The target is a flavodoxin domain-containing protein from a Christensenellaceae bacterium.

Target sequence: MKKIVIYKSKYGATKRYADCIAGKLGCDAFSMDAIKPEKLNLYDIIIIGSNIRMFKIGFSDFVHANADILRDKKIVFFAVGAMPPETLEEQEKLRAEALENFLTDAPMYYLKGDWNKEKMSFFDRLIANMAEKALSKKFPEKVSEFKGSGFSESAIAPIIESVEEIEKG

Starting binder: SEADELFDVAEEQFEEFDPESEDQLEDIEYIAEMPEDELLDILREIYELAGGDDEEELEELEERIRDRAARILARARRLRRR

This is the structural model for those sequences.
């Protein structure tokens, strides 16, 4: 089966995960901005990744705009954020917003990204500062957790296993 | 109040605005001009995390942030015309 990784990255962690996944799978990785969607017709398995903002996964517009192409593909999703959703309720809410109904069985993995305010846009840093303030009063341990650790190469193992399972049929 | 504390954080950020940065100016435009419902939805999540439960306070927080961004935008546009 022909495989491709495509990603949308603002701050680098998503690209790093995409490159690691592509390296393990022996395939190419492309930024969503650098690939024509019609090129996806050449592939059987598409691994799609982006970063999470608090309320939205970055690939949602791409998925909705290209549903016709994606309908016939085997898809594995990953979403990268400094505070990835921990509960099934949070994950289902993000998944439902990001995906079309025909993708309800496609696996989605949530990966930790970096918390680096210096690389954030002005708007994202504004949101991050207010969120940090809100959390520090009620959940100071959560603030410590997401600031302490980010990118983890070992976190991609379930994604690799998922693709290998798809290849076995 | 929780809204006042959140606005104080936002104000510190606005004071760091670099008028020579095109990227920051684009974000200021985005804040000032996005639909009210959209900014409210973003701020509601944060306000509720802070323990806020007063819809009028949330609406005032959104208005204050939007107004601050709008004033920065108006000033930046005047300076660029000169």
């Amino acid at each position: 089966m022909k495989k491709i990784v495509i990603y949308k990255s603002k701050y680098g962690a998503t690209k790093r995960y995409a490159d690691c996944i592509a390296g393990k799978l022996g395939c190419d990785a492309f930024s969503m901005d650098a690939i024509k969607p019609e090129k996806l017709n050449l592939y059987d398995i598409i691994i799609i990744g982006s970063n999470i903002r608090m309320f939205k996964i970055g690939f949602s517009d791409f998925v909705h705009a290209n549903a016709d192409i994606l309908r016939d593909k085997k898809i594995v999703f990953f979403a990268v954020g400094a505070m990835p959703p921990e509960t099934l309720e949070e994950q289902e809410k993000l998944r439902a917003e990001a995906l079309e109904n025909f993708l309800t069985d496609a696996p989605m993995y949530y990966l930790k990204g970096d918390w680096n305010k210096e690389k954030m846009s002005f708007f994202d840093r504004l949101i991050a500062n207010m969120a940090e303030k809100a959390l520090s009063k009620k959940f100071p341990e959560k603030v410590s957790e997401f600031k302490g650790s980010g990118f983890s190469e070992s976190a991609i193992a379930p994604i690799i296993e998922s693709v290998e399972e798809i290849e076995k049929g | 109040s929780e809204a006042d504390e959140l606005f104080d954080v936002a104000e510190e950020q606005f004071e760091e605005f670099d008028p020579e940065s095109e990227d920051q100016l684009e974000d200021i435009e985005y804040i000032a001009e996005m639909p009210e419902d959209e900014l409210l939805d973003i701020l509601r999540e944060i306000y509720e995390l802070a323990g806020g439960d007063d819809e009028e306070e949330l609406e005032e927080l959104e208005e204050r942030i939007r107004d601050r961004a709008a004033r920065i935008l108006a000033r930046a546009r005047r300076l660029r015309r000169r």

Every structure and change in binding described here comes from computer prediction, with nothing measured at the bench.

## Variant 1: Q24H and Y30E

We begin on the binder's second helix, with Q24H and Y30E. Q24 rests against target F122, and Y30 against target F123.

The predicted effect is positive, and this variant becomes the incumbent. Both new residues keep those contacts, and E30 adds a salt bridge to target R53. Binder F14 also reaches target L126, while binder I28 leaves F122. The new charge pair is a plausible reason for the gain, though we cannot separate it from the histidine's contribution.

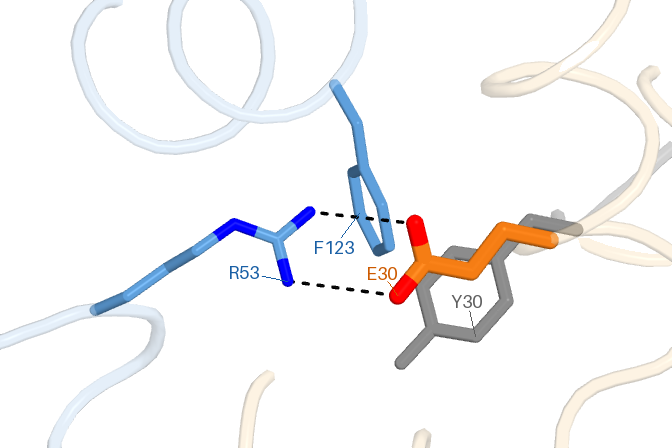
Y30E beside target R53 and F123, with the old side chain gray, the new one orange and target residues blue. Throughout, dashed lines are the polar contacts of just the one model drawn; the discussion ignores those that don't recur across predictions.

## Variant 2: A10V and F14Q

Now take A10V and F14Q in the first helix. A10 only grazes target L126 and M130, while F14 lies against target F122 and L126.

Predicted affinity is lower. V10 reaches the target no better than alanine, and Q14 makes no lasting contact. A salt bridge appears between binder E16 and target R125, but it probably cannot make up for taking an aromatic ring off a hydrophobic patch.

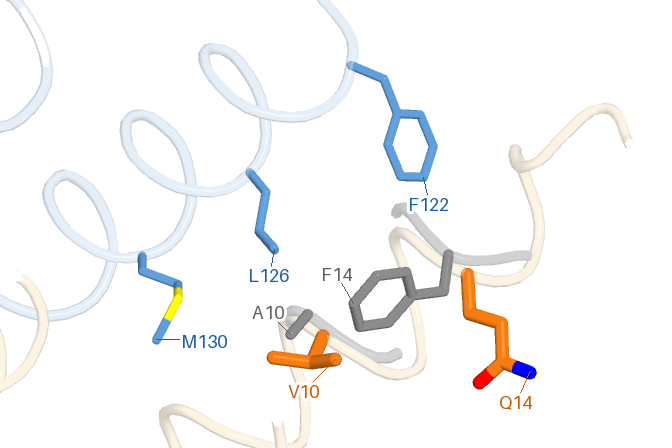
A10V and F14Q with target F122, L126 and M130.

## Variant 3: F17Y and E30R

Here the replacements are F17Y and E30R. Loop residue F17 touches target F122, and E30 pairs with target R53 while touching F123.

This pair is expected to hurt. Y17 and R30 keep the contacts with the aromatic rings, but R30 puts a positive charge beside R53. Turning attraction into repulsion is the likeliest explanation.

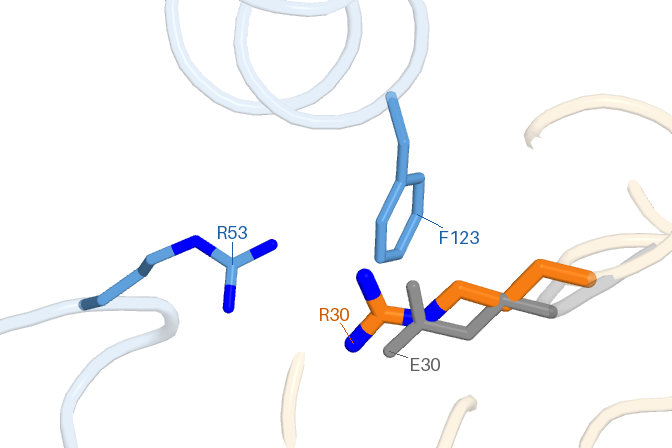
E30R with target R53 and F123.

## Variant 4: D27Y and E45Q

Next come D27Y and, in the third helix, E45Q. D27 lies against target F122 and F123, hydrogen bonding to their backbone and to S121. E45 touches target F55 and forms a salt bridge with K93.

The predicted effect is strongly negative. Y27 still meets both rings but loses the hydrogen bonds, and Q45 keeps F55 without the salt bridge. A small carboxylate is well suited to accepting bonds from exposed backbone NH groups near the start of a helix, so I suspect that loss, although both replacements remove a charge.

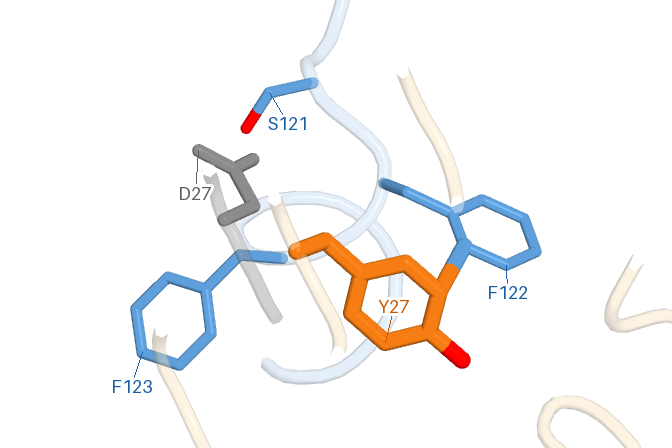
D27Y with target S121, F122 and F123.

## Variant 5: E5N and D27I

Consider E5N with D27I. E5, in the first helix, forms a salt bridge with target K137, and D27 holds its hydrogen bonds to target S121, F122 and F123.

Predicted affinity falls a long way. N5 merely brushes target K133, and I27 touches the two rings with a side chain that cannot hydrogen bond. Two polar anchors disappear together, and either could account for the drop.

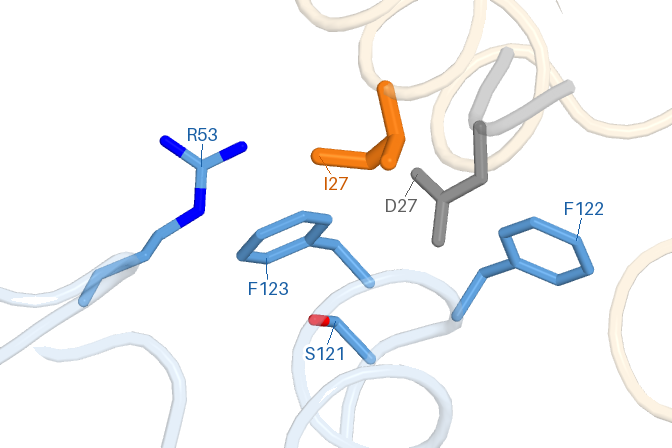
D27I with target R53, S121, F122 and F123.

## Variant 6: E5R and F17Y

This variant combines E5R, at the salt bridge to target K137, with F17Y, at a contact with target F122.

We expect it to hurt badly. Y17 stays on F122, but R5 loses the bridge and sits near the positively charged target K133. These lysines probably favor an acidic partner. Still, F17Y appears in both charge reversals we have seen, so it may share the blame.

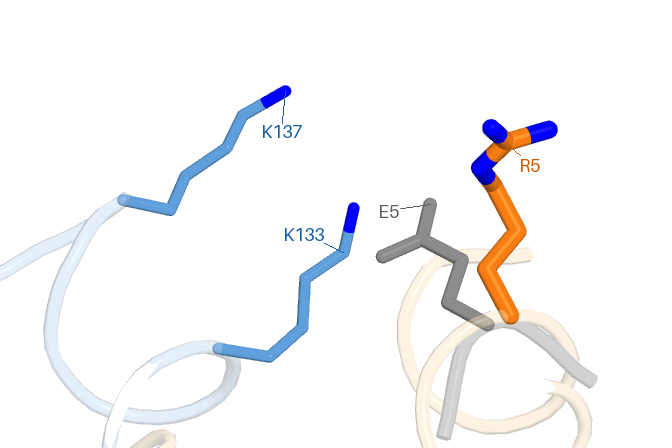
E5R with target K133 and K137.

## Variant 7: E45H and L49M

In the third helix we try E45H and L49M. E45 touches target F55 and pairs with K93, while L49 only skims target A134, L135 and K138.

Predicted affinity is higher, so both replacements join Q24H and Y30E in the new incumbent. H45 keeps F55 but gives up the salt bridge. M49 settles against target F55 and L135, and binder L6 gains target A134. Flexible methionine may fit this hydrophobic surface better than branched leucine. Notice that the bridge to K93 is dispensable, at least in this combination.

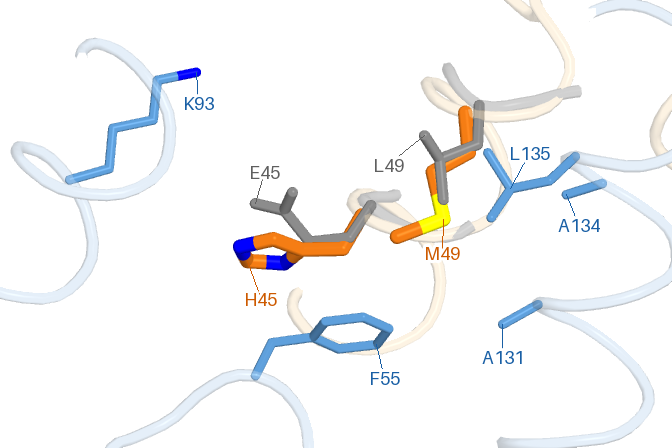
L49M and E45H with target F55, K93, A131, A134 and L135.

## Variant 8: H24T and D27W

Back in the second helix, we have H24T and D27W. H24 leans on target F122, and D27 bonds to target S121 and the adjoining backbone.

The predicted effect is large and negative. T24 falls out of regular contact, and W27 retains only F122, with none of the hydrogen bonds. A bulky ring seems a poor substitute for aspartate, though losing the histidine may add to the cost.

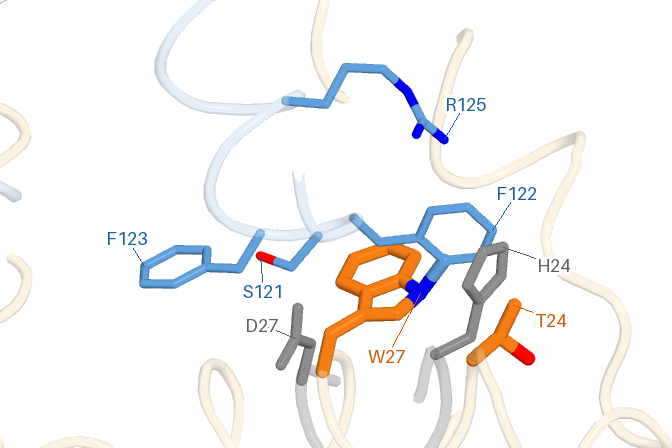
D27W and H24T with target S121, F122, F123 and R125.

## Variant 9: E30I and L39V

Now we pair E30I with L39V. E30 contacts target R53 and F123, whereas L39, in the third helix, has no consistent partner on the target.

These replacements are expected to hurt. I30 keeps F123 but cannot form the salt bridge, and V39 remains out of contact. That points toward the lost charge pair, although valine could also affect the binder's own fold.

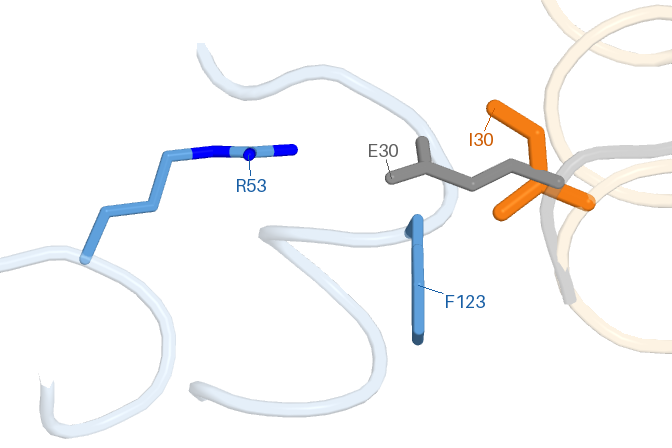
E30I with target R53 and F123.

## Variant 10: L6M and I46V

L6M and I46V both conserve hydrophobic character. L6 lies against target M130, K133 and A134, and I46 against target F55, I127 and M130.

Predicted affinity goes down. M6 keeps only M130, the shorter V46 no longer reaches I127, and binder I65, in the fourth helix, loses M130. Shape apparently matters here as well as hydrophobicity.

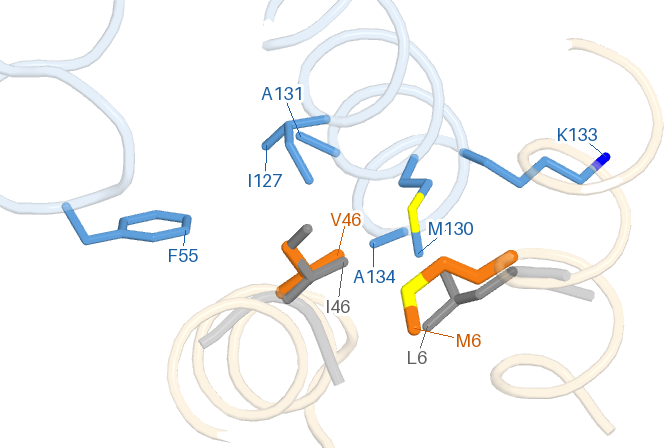
I46V and L6M with target F55, I127, M130, A131, K133 and A134.

## Variant 11: D27I and L39Y

Here D27I comes with L39Y. D27 is hydrogen bonded to target S121, F122 and F123, and L39 sits clear of the target.

The pair is expected to hurt considerably. Y39 does reach target F123, and I27 touches all three of aspartate's partners, but the hydrogen bonds are gone. Binder F17 and E30 also lose their contacts with the target's rings. Nonpolar contact seems unable to pay for those bonds.

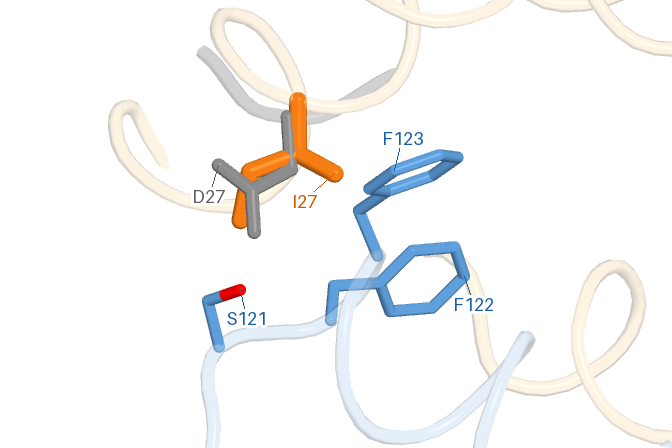
D27I with target S121, F122 and F123.

## Variant 12: D27M and I42F

Take D27M and I42F. D27 supplies the bonds around target S121, and I42, in the third helix, rests on target M54, F55 and I127.

Predicted affinity is much lower. F42 keeps the same partners, while M27 touches target F122 and F123 without bonding to them. Binder F14 also comes away from the target. The missing aspartate is the common thread with the other replacements at position 27, and so the leading suspect.

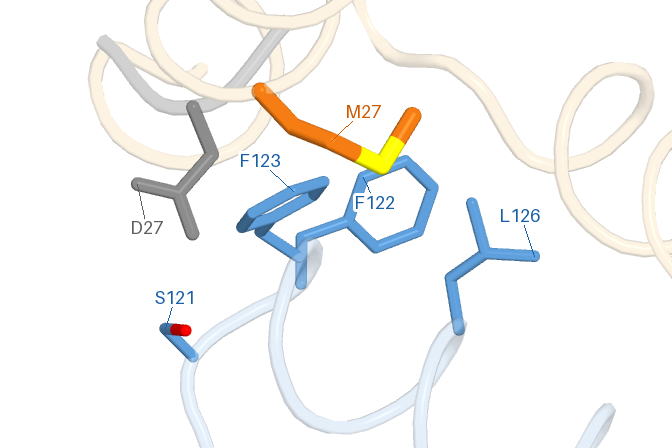
D27M with target S121, F122, F123 and L126.

## Variant 13: E5Q and Q13P

In the first helix we now make E5Q and Q13P. E5 pairs with target K137. Q13 stretches across target F122, R125 and L126 and hydrogen bonds to N129.

The predicted effect is sharply negative. Q5 touches target K133 and hydrogen bonds to K137, but lacks the charge. P13 keeps its other contacts and loses the bond to N129, which binder V9 now engages through a backbone hydrogen bond. Proline tends to distort helices, so strain and weaker charge attraction may both contribute.

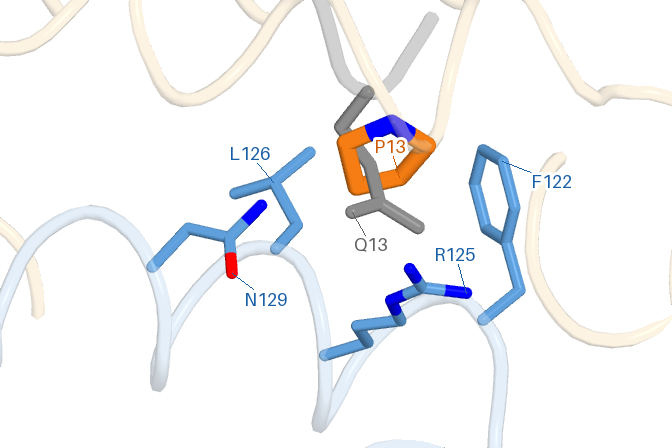
Q13P with target F122, R125, L126 and N129.

## Variant 14: Q13S and E30I

Next are Q13S and E30I. Q13 covers target F122, R125 and L126 and bonds to N129, while E30 meets target R53 and F123.

Predicted affinity drops. S13 preserves the N129 bond but, of the other three, reaches only L126. I30 loses the salt bridge and hardly meets F123. Glutamine's length may matter, but E30I also featured in an earlier decline and could explain this one.

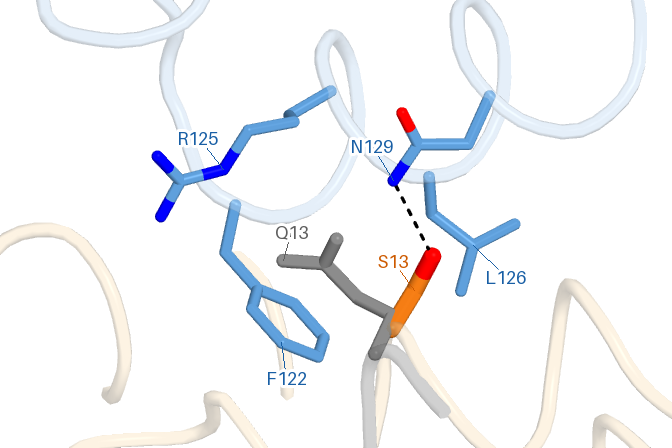
Q13S with target F122, R125, L126 and N129.

## Variant 15: I31A and H45F

This variant carries I31A and H45F. I31, in the second helix, touches target F123, and H45 touches target F55.

It is expected to hurt a great deal. Both new residues keep those partners, so their contacts do not explain the result. Binder L6, F14 and E30 each lose a target contact, and perhaps the smaller alanine lets the helices shift.

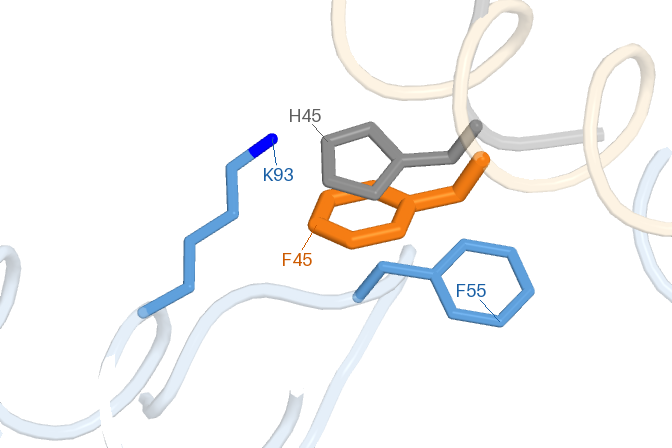
H45F with target F55 and K93.

## Variant 16: V9Y and A50W

Now consider V9Y and A50W. V9, in the first helix, nestles against target N129, M130 and K133, and A50, in the third, against target A134.

Predicted affinity is far lower. W50 touches target K133, A134 and K137, with a backbone hydrogen bond to K137, but Y9 keeps only K133. Binder L6 loses K133 and A134, and binder L43 loses M130. The large rings probably crowd out a close fit against the target helix.

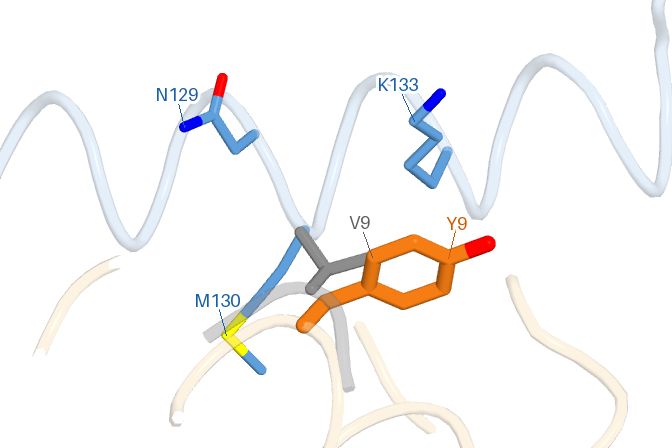
V9Y with target N129, M130 and K133.

## What this target wants

The best design is variant 7, carrying Q24H, Y30E, E45H and L49M. Its interface is modelled with confidence, and its predicted affinity is much higher than that of the starting binder.

Final binder: SEADELFDVAEEQFEEFDPESEDHLEDIEEIAEMPEDELLDILRHIYEMAGGDDEEELEELEERIRDRAARILARARRLRRR

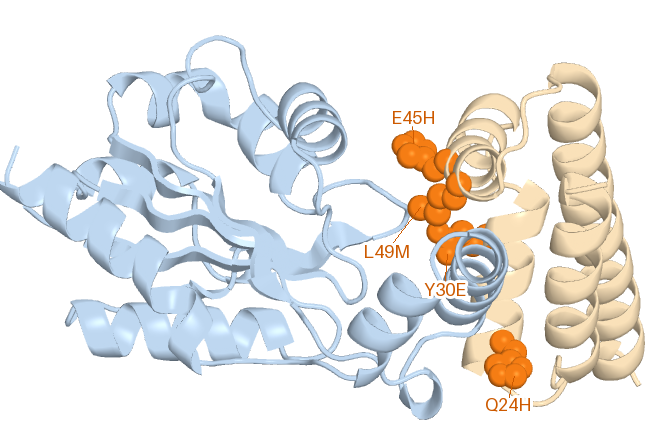
The whole final complex, with the target pale blue, the binder pale orange and the side chains that differ from the start as orange spheres.

The predictions favor a hydrophobic face with a few well-placed polar anchors. Binder F14, F17 and H24 gather around target F122, and binder I31 and M34 meet F123. Binder L6, V9, L43, I46 and I65 surround target M130, while binder I42, H45, I46 and M49 cover F55. These positions appear to want closely fitting, mostly nonpolar or aromatic side chains, with small ones at 9 and 50.

Among the anchors, the clearest preference is for aspartate at binder position 27, bonding to target S121 and the backbone of F122 and F123. Every variant that replaces it has much lower predicted affinity. The predictions also favor glutamate at binder positions 5 and 30, facing target K137 and R53, and glutamine at 13, bonding to target N129.

They argue against neutralizing or reversing those three acids, putting proline in the first helix, shrinking the hydrophobic contacts, and forcing large rings into tight spaces. Because the replacements always come in pairs, each preference for a single position remains an inference.